# Designing a minibinder against a Rhodocyclales STAS/SEC14 domain-containing protein

Target sequence: MKFPAHGSAHIHREGQFLIAEIGGPWNAELIHYYRELMAEQVPAVAAQGPWGLILEIRGAALCPPEAVEGIRRGVVEHASNWRRICTAYVIAPDVEGYGVTDRVWRGIYAGIMPFDIFEHMADAREWTQRHLDAPPPA

Starting binder sequence: MSKEELLRDMEKALKYIEELMKEYGDDPEFVRELREFYNRLKEKLEEAKEALDEDLEKLEKEFDELLYEFFRAVFRFRERRERRER

Structure prediction before any mutation:
């Protein structure tokens, strides 16, 4: 069994979707890199309208507890100032920590924007599209 | 935040700790630490089974605190192991 030494992150845009892929392990370096990638993408997508994030987590879904507040602050910033209206995570059953970290993720997004966790990208895409098609009341 | 949802989340956490004990079976000190978390969480699970609805919010908070403590232990262990391999 191998524990990956370094994480990875990628983001691409499909219309008003930002689709991110993060491969564990989660650490400060990975989280910082992810924030830089987001900062590169968010102004352009937000200029075109409301948007949704799909974040696929691969490998491991454990988040350092000390990182939770920083993640929440970023979510609040994107909701308040950068037109992100929903977020979907994709976590397959073979991801380490599957189901264990759901409470952490749901707590981060609670009261800020619609959020849900899916096992398959197709379901996350469909869910996200529904929110984009029927955005929340003004 | 139903009782059944809380119990299910606790069961998932117990199962994950078991998986870690198998994965890191070559590190007896970490396995011992994991067993302590397992026992504490199991005790909390049994408490939750007998709990009244008005106590569930308190039990959820206690579970979350234990879960964060457990996550810190896992990250601390992995950081130590990574340093030794580098």
């Amino acid at each position: 069994m191998k524990f990956p030494a370094h994480g990875s992150a990628h983001i691409h845009r499909e219309g008003q979707f930002l689709i991110a892929e993060i491969g564990g392990p989660w650490n400060a370096e990975l989280i910082h890199y992810y924030r830089e990638l987001m900062a590169e993408q968010v102004p352009a997508v937000a200029a075109q309208g409301p948007w949704g994030l799909i974040l696929e987590i691969r490998g491991a879904a454990l988040c350092p507890p000390e990182a939770v507040e920083g993640i929440r602050r970023g979510v609040v910033e994107h909701a308040s100032n950068w037109r992100r209206i929903c977020t979907a995570y994709v976590i397959a059953p073979d991801v380490e920590g599957y189901g264990v970290t759901d409470r952490v993720w749901r707590g981060i997004y609670a009261g800020i924007m619609p959020f849900d966790i899916f096992e398959h990208m197709a379901d996350a895409r469909e869910w996200t599209q529904r929110h984009l098609d029927a955005p929340p009341p003004a | 935040m139903s009782k059944e949802e809380l119990l299910r989340d606790m069961e998932k956490a117990l199962k994950y700790i078991e998986e870690l004990m198998k994965e890191y079976g070559d590190d007896p000190e970490f396995v011992r630490e994991l067993r302590e978390f397992y026992n504490r969480l199991k005790e909390k699970l049994e408490e939750a089974k007998e709990a009244l609805d008005e106590d569930l919010e308190k039990l959820e908070k206690e579970f979350d605190e234990l879960l964060y403590e457990f996550f810190r232990a896992v990250f601390r262990f992995r950081e130590r192991r990574e340093r030794r391999e580098r």

## The site

The target is a STAS/SEC14 domain-containing protein from Rhodocyclales. The site includes a largely nonpolar stretch, L62, C63, P64 and P65, with P25 and W26 nearby. A second stretch runs from acidic E96 through a glycine-rich loop into a helix carrying V100, T101, R103 and V104. The binder is an 86-residue helical protein that faces this surface with helices 1 and 3.

All structures and effects described here come from a structure prediction model, and none has been measured. Each step is compared with the parent, meaning the best design up to that point. Changes always refer to the binder.

## A13Y

A13Y, in helix 1, is predicted to impair binding. The alanine only grazes the target's V100, whereas the tyrosine lies against it and hydrogen bonds to its backbone. However, binder K12 loses contact with target G99, and binder Y16 loses both its packing and its hydrogen bond with target E96. The large ring probably gains its place by displacing its neighbors. The starting design remains the parent.

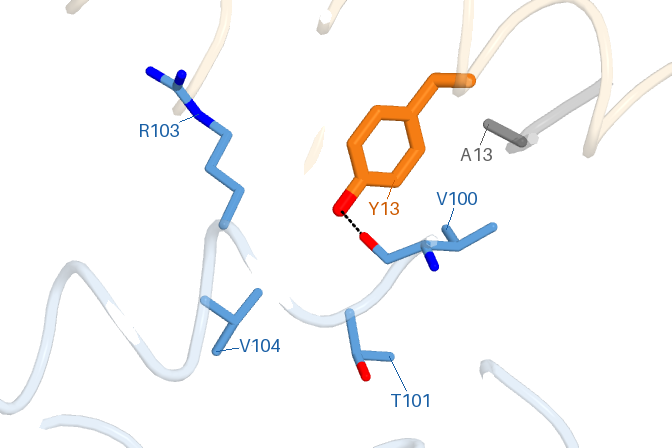
A13Y, with the old side chain in gray, the new one in orange, and target residues V100, T101, R103 and V104 in blue. Each close-up shows one of several predicted models, with close polar atoms joined by dashes; the text counts only contacts that most of the models share.

## K12I and D64V

Predicted affinity increases with K12I in helix 1 and D64V in helix 3. The lysine touches target G99, and the isoleucine extends that contact to V100, a natural partner for a branched hydrocarbon. V64 gives up the aspartate's salt bridge with target R103 and rests against the arginine instead.

R103 also gains a salt bridge and packing from binder E60 and a backbone hydrogen bond with binder E5, while losing its packing with binder D9. Better nonpolar cover of V100 and the rearrangement around R103 may each help, but their shares cannot be separated. Both changes are carried forward.

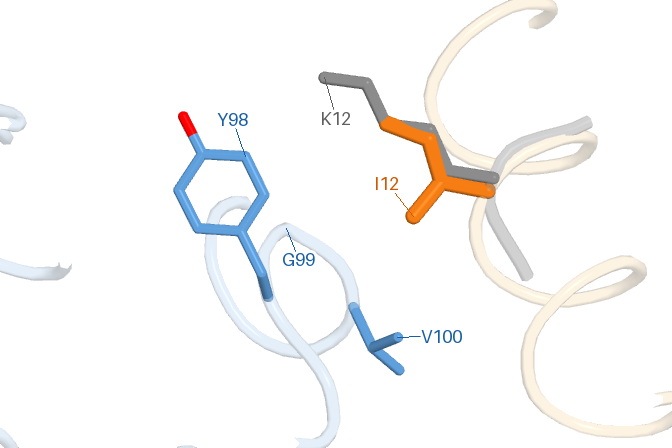
K12I beside target residues Y98, G99 and V100.

## Y16E and F75S

Combining Y16E in helix 1 with F75S in helix 3 lowers predicted affinity. Y16 lies across target L62, E96, G97 and V100 and hydrogen bonds to E96. The glutamate keeps G97 and V100 and bonds to the G97 backbone, but loses L62 and E96. F75 covers target L62, C63 and P64, of which serine reaches only P64.

Binder F70 and V74 pick up L62, while binder F71 leaves target P65. The likely costs are lost nonpolar cover and a new negative charge near E96. Neither change is kept.

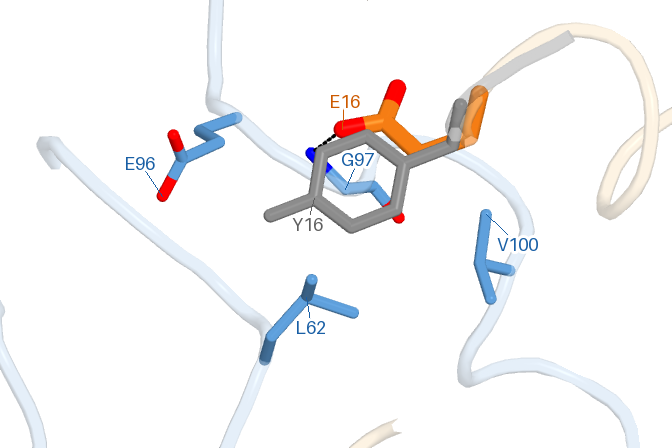
Y16E with target residues L62, E96, G97 and V100.

## L67K and F71R

L67K and F71R, both in helix 3, are predicted to impair binding severely. In the parent, L67 sits at the edge of contact with target V100 and V104, and F71 nestles among L62, P65, V100 and T101. The variant has no reliably predicted binding position, so its contacts cannot be read. Burying positive charges against this mostly nonpolar surface is a plausible cause, though either change could dominate. The parent stands.

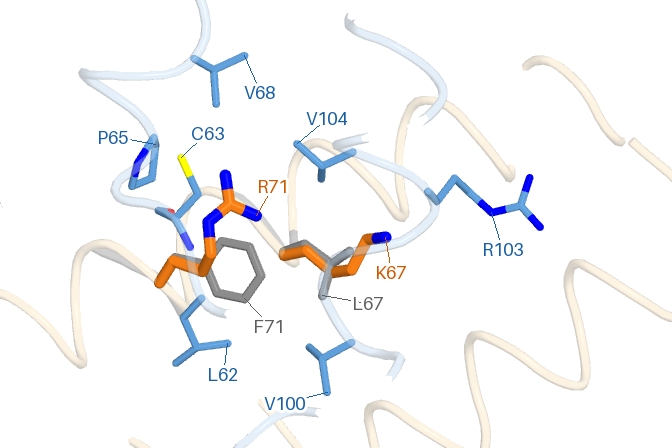
L67K and F71R, with the variant laid onto the parent's pose, among target residues L62, C63, P65, V68, V100, R103 and V104.

## E5D and E23R

E5D and E23R, both in helix 1, are together predicted to improve binding. Position 5 stays acidic and keeps its backbone hydrogen bond with target R103. At position 23, the glutamate sits close to the like-charged target E96, and the arginine forms a salt bridge with it. Turning repulsion into attraction is the more obvious explanation, although E23R is not tested alone. This variant becomes the parent.

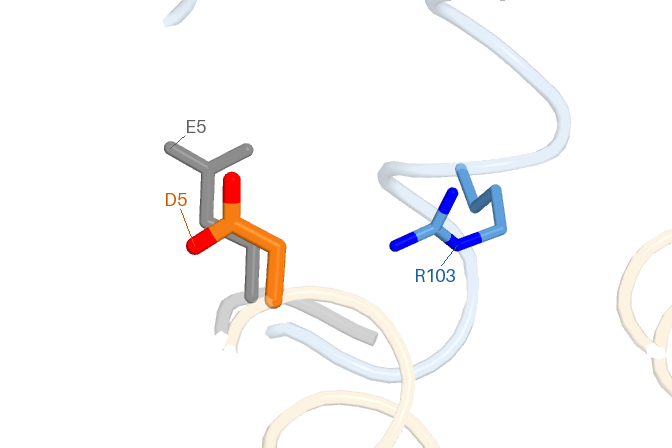
E5D next to target R103.

## R86M

With R86M, predicted affinity is essentially unchanged. This is the binder's last residue, outside the helices, and neither arginine nor methionine holds a lasting contact with the target. The parent keeps R86.

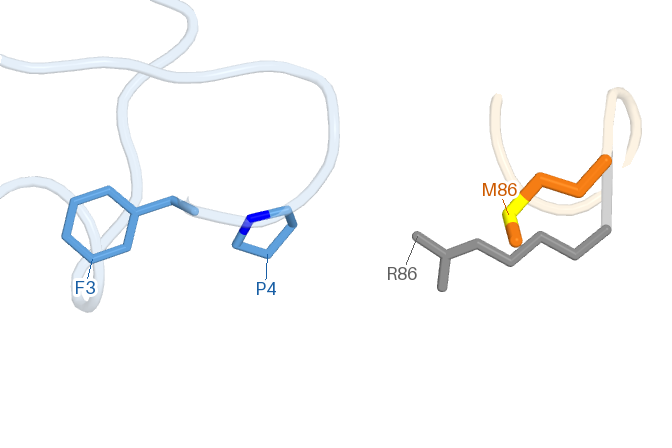
R86M with target residues F3 and P4.

## D9S

Predicted affinity decreases when helix 1 takes the change D9S. The aspartate forms a salt bridge with target R103. Serine still touches the arginine and hydrogen bonds to it, but offers no charge. Binder M1 comes into contact with R103, and binder D5 loses its backbone hydrogen bond there. A neutral hydrogen bond appears to be a poor substitute for the ion pair, and D9 stays.

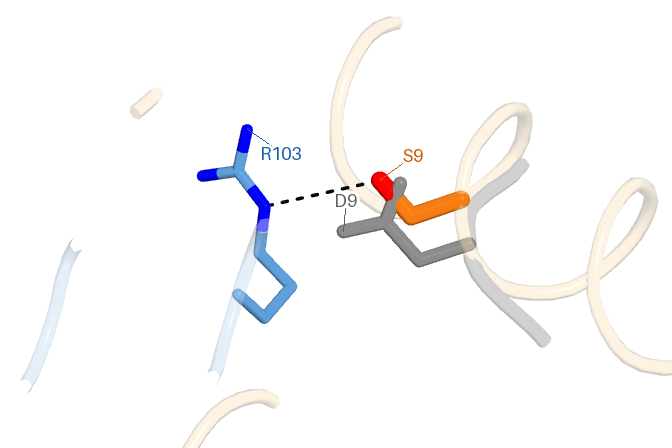
D9S facing target R103.

## F75V

F75V, in helix 3, is predicted to impair binding. The phenylalanine spans target L62, C63 and P64, while valine only brushes P64. Binder V74 picks up L62 and binder F71 loses target P65, as happens in the variant containing F75S. Valine is hydrophobic too, which suggests that this position also needs the reach and breadth of the ring. The change is dropped.

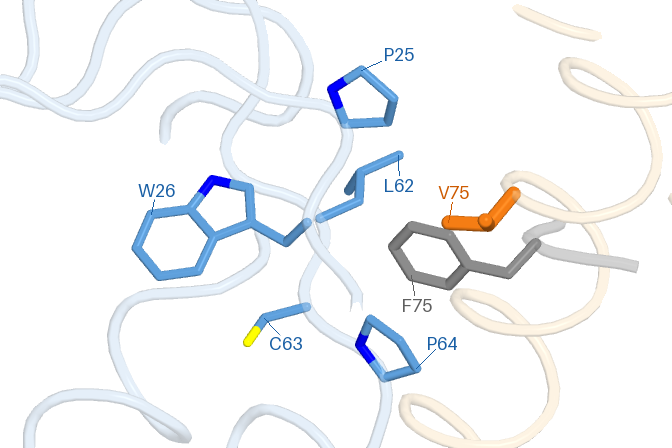
F75V with target residues P25, W26, L62, C63 and P64.

## F63L

The helix 3 change F63L reduces predicted affinity. F63 lies against target R103, and leucine hardly reaches it. Binder D9 gains packing with R103, but the backbone hydrogen bond between binder D5 and R103 disappears. An aromatic ring can support both the hydrocarbon stem and the flat, charged end of an arginine, which may be why the smaller leucine falls short. F63 is retained.

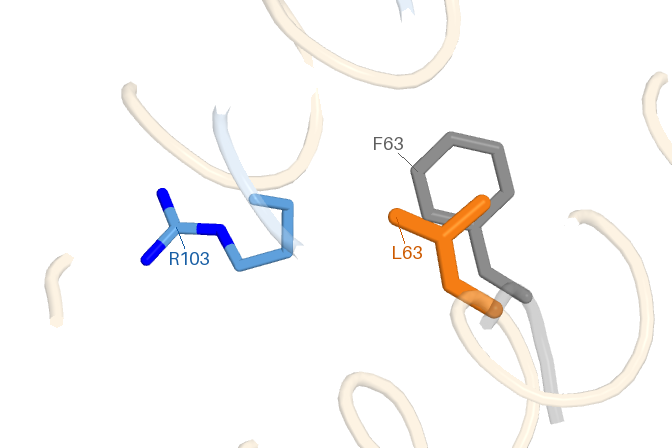
F63L beside target R103.

## D9K

D9K causes a large drop in predicted affinity. Reversing this charge in helix 1 removes the salt bridge with target R103, and the lysine pairs with neighboring target D102 instead. Binder D5 and F63 both lose their contacts with R103, and binder F71 loses target P65.

Taken with D9S, this suggests that a negative charge at position 9 helps hold R103 in place: removing the charge is costly, and reversing it more so. The new salt bridge does not compensate, and the change is discarded.

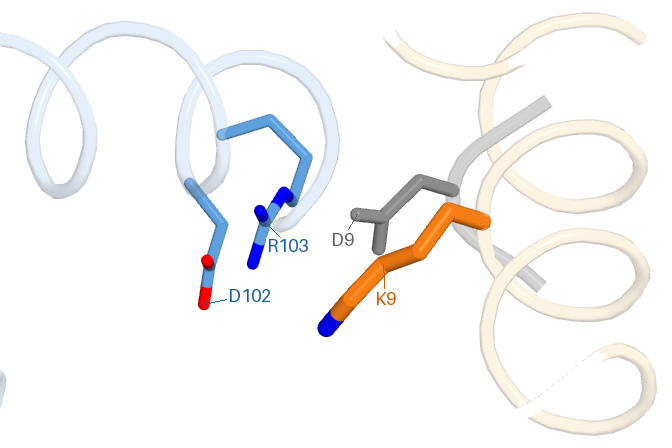
D9K with target residues D102 and R103.

## F37L

F37L, in helix 2, is predicted to improve binding. Neither side chain has a persistent contact with the target, and the difference noted at the interface is a loss, that of the salt bridge between binder R78 and target E96. The contacts do not explain the gain, though an adjustment in how the binder's helices fit together is possible. The variant becomes the new parent.

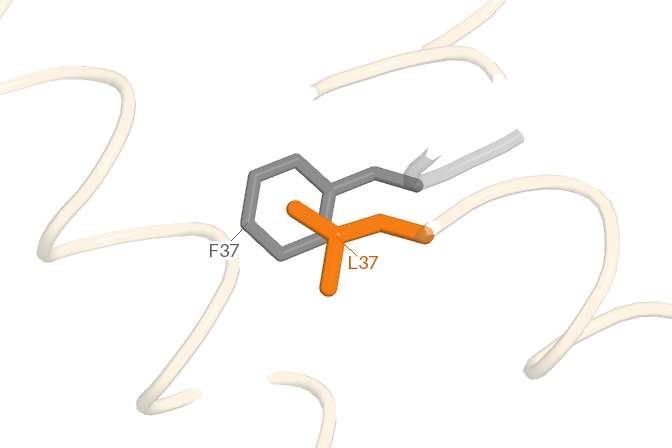
F37L, with no target residue close enough to be drawn.

## F75H

Predicted affinity falls with F75H. In the current parent, this helix 3 phenylalanine touches target W26 as well as L62, C63 and P64. Histidine keeps only P64. Binder V74 gains target L62, and binder F71 trades target P65 for C63. Histidine is aromatic but smaller and more polar, so a ring alone does not seem sufficient for this patch. The parent keeps F75.

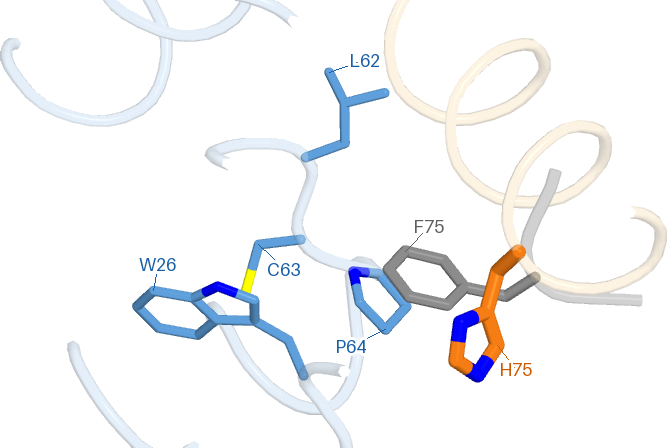
F75H against target residues W26, L62, C63 and P64.

## Y68L

Y68L, in helix 3, has no appreciable effect on predicted binding. The tyrosine contacts target P65, V68 and V104. Leucine keeps P65 and V104 and loses V68, while binder V64 gains contact with target R103. A medium-sized nonpolar side chain seems able to do most of the work here. With no clear gain, Y68 remains.

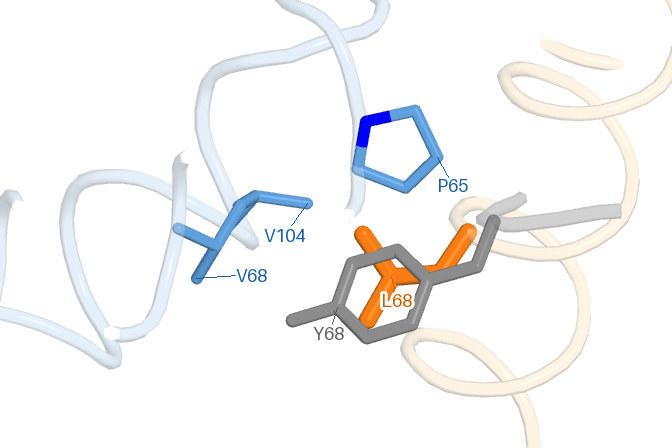
Y68L with target residues P65, V68 and V104.

## F75H and R80Y

Pairing F75H with R80Y, both in helix 3, is predicted to impair binding greatly. The histidine now loses the phenylalanine's whole patch of target W26, L62, C63 and P64, and only skims N27. Binder F71 again leaves target P65. Position 80 has no stable target contact as either residue.

The drop is larger than for F75H alone, so R80Y appears to add to the damage in this combination, by a route its contacts do not reveal. Neither change is adopted.

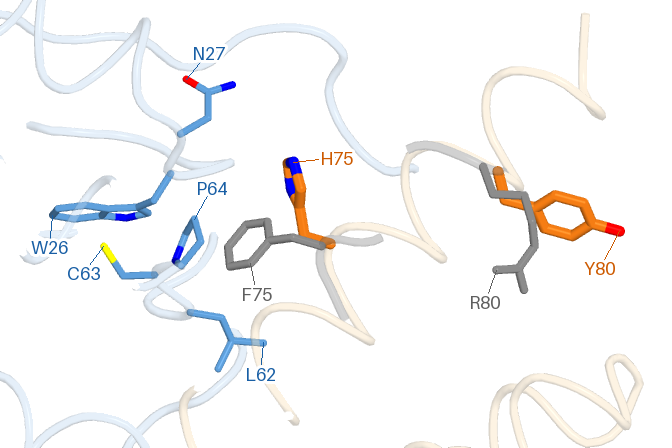
F75H and R80Y with target residues W26, N27, L62, C63 and P64.

## L67F

Predicted affinity decreases sharply with L67F in helix 3. The leucine has only glancing contact with target V100 and V104, whereas phenylalanine presses against both and against T101. Around it, binder I12 loses target G99, Y16 loses L62 and F71 loses V100, although binder D9 gains packing with R103. As with A13Y, the added bulk probably wedges established contacts apart. L67 stays.

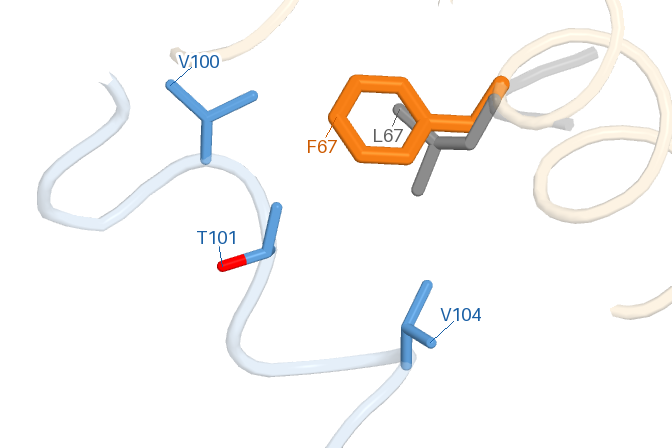
L67F against target residues V100, T101 and V104.

## R32A and F71L

R32A in helix 2 and F71L in helix 3 leave predicted affinity about level. Position 32 makes no sustained contact with the target before or after. Leucine at 71 preserves the phenylalanine's contacts with target L62, P65 and T101 but not V100, and binder L67 settles against target V104. Position 71 therefore seems to tolerate a smaller side chain that is still nonpolar, at least alongside R32A. The parent is unchanged.

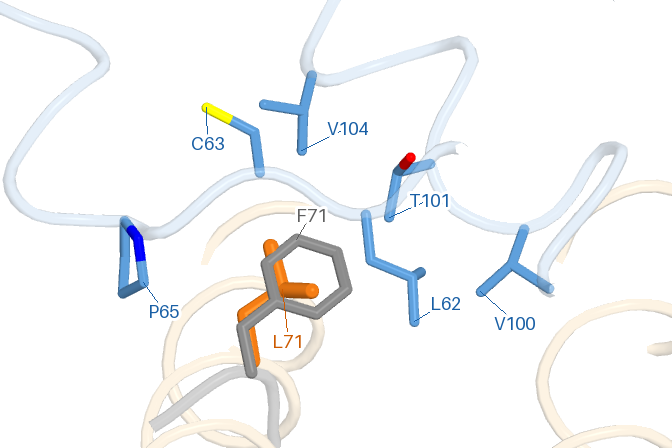
F71L among target residues L62, C63, P65, V100, T101 and V104.

## I12W and R72Y

I12W in helix 1, together with R72Y in helix 3, is predicted to impair binding substantially. Tryptophan keeps the isoleucine's contacts with target G99 and V100, and adds packing with Y98 and a hydrogen bond to its backbone. Tyrosine keeps the arginine's contact with target P65 and adds a hydrogen bond to E66.

The surroundings shift as well. Binder Y16 leaves target L62 and bonds to the G97 backbone, binder V74 picks up L62, and binder R78 replaces R23 as the salt bridge partner of target E96. The bulky rings may push the binder into a less favorable position, but neither can be singled out. Both are dropped.

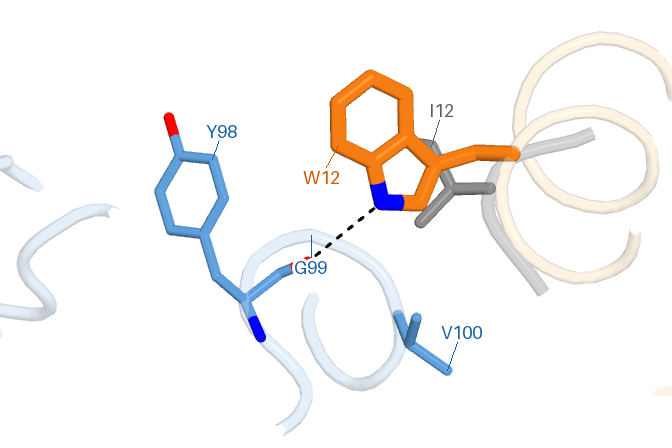
I12W with target residues Y98, G99 and V100.

## E60M

Predicted binding holds roughly steady with E60M in helix 3. Methionine gives up the glutamate's salt bridge with target R103 but still lies along the arginine. Binder M1 and D9 gain packing with R103, while binder D5 and L6 lose their contacts with it. This salt bridge appears more replaceable than the one from D9. The parent keeps E60.

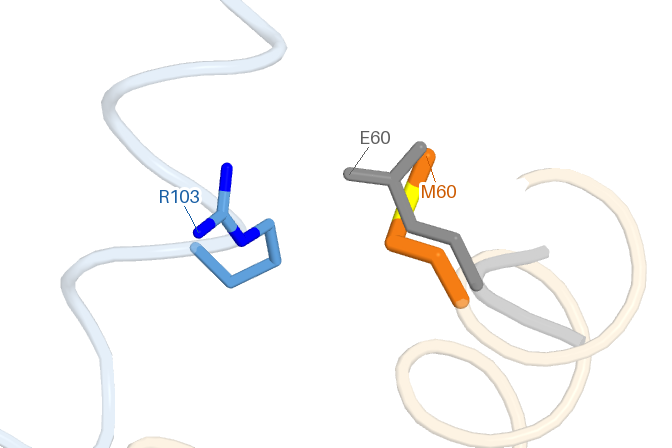
E60M beside target R103.

## Y68W and F75Y

A large decrease in predicted affinity follows from Y68W and F75Y, both in helix 3. Tryptophan keeps target P65 and V68 but loses V104. Tyrosine at 75 still touches target W26, C63 and P64 and hydrogen bonds to the backbones of W26 and L62, but no longer has the phenylalanine's packing with L62. Both side chains grow and both lose a nonpolar contact, which suggests a poorer fit that the hydrogen bonds do not repay. Their separate effects are unknown, and neither is kept.

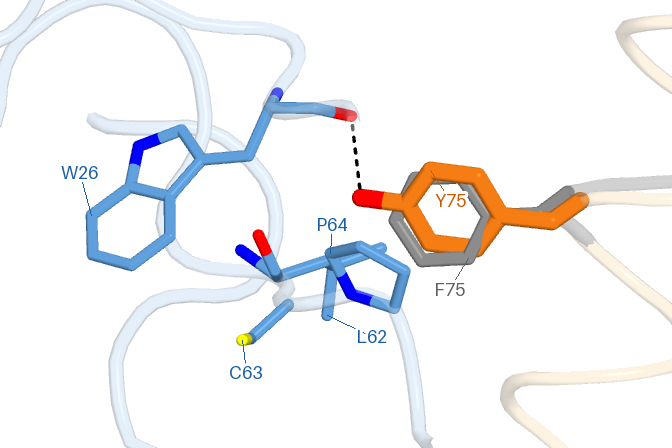
F75Y with target residues W26, L62, C63 and P64.

## The final design

The best design is the parent established by F37L, carrying E5D, K12I, E23R, F37L and D64V. Its predicted affinity is far higher than that of the starting design, and its interface is modelled with confidence.

Final binder sequence: MSKEDLLRDMEIALKYIEELMKRYGDDPEFVRELRELYNRLKEKLEEAKEALDEDLEKLEKEFVELLYEFFRAVFRFRERRERRER

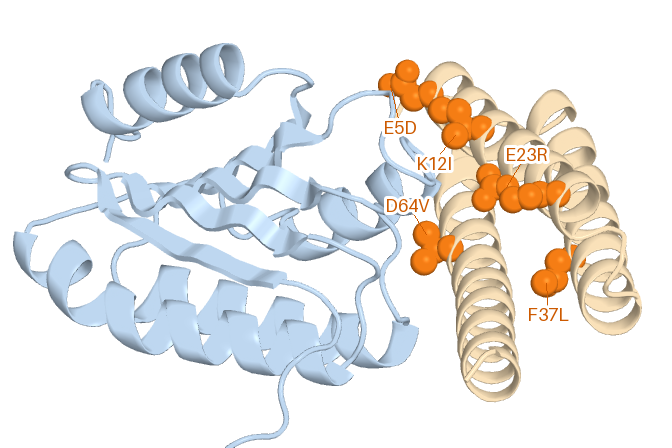
The whole final complex, with the target in pale blue, the binder in pale orange, and the side chains that differ from the start as orange spheres.

## What this target wants from a binder

The predictions favor close nonpolar cover of the target surface from W26 and L62–P65 to V100 and V104. Binder position 75 does best with phenylalanine, and valine and histidine each lower predicted affinity. Positions 68 and 71 also cover this surface but appear to accept leucine. On helix 1, the favored design places I12 over target G99 and V100 and Y16 between target L62 and E96, though neither is varied alone.

Among the charged contacts, the predictions favor an acidic residue at binder position 9 and an aromatic ring at 63, both directed at target R103. The charge at binder position 60 seems optional. Near target E96, the favored design has arginine in place of glutamate at position 23. Away from the interface, leucine is preferred to phenylalanine at 37, for reasons that remain unclear.

The predictions disfavor large rings at binder positions 13 and 67, a positive charge at 9, and the introduction of positive charges at 67 and 71 together. Enlarging 12 with 72, or 68 with 75, is also disfavored. On this target, a new contact or hydrogen bond often fails to raise predicted affinity when existing packing is lost along with it.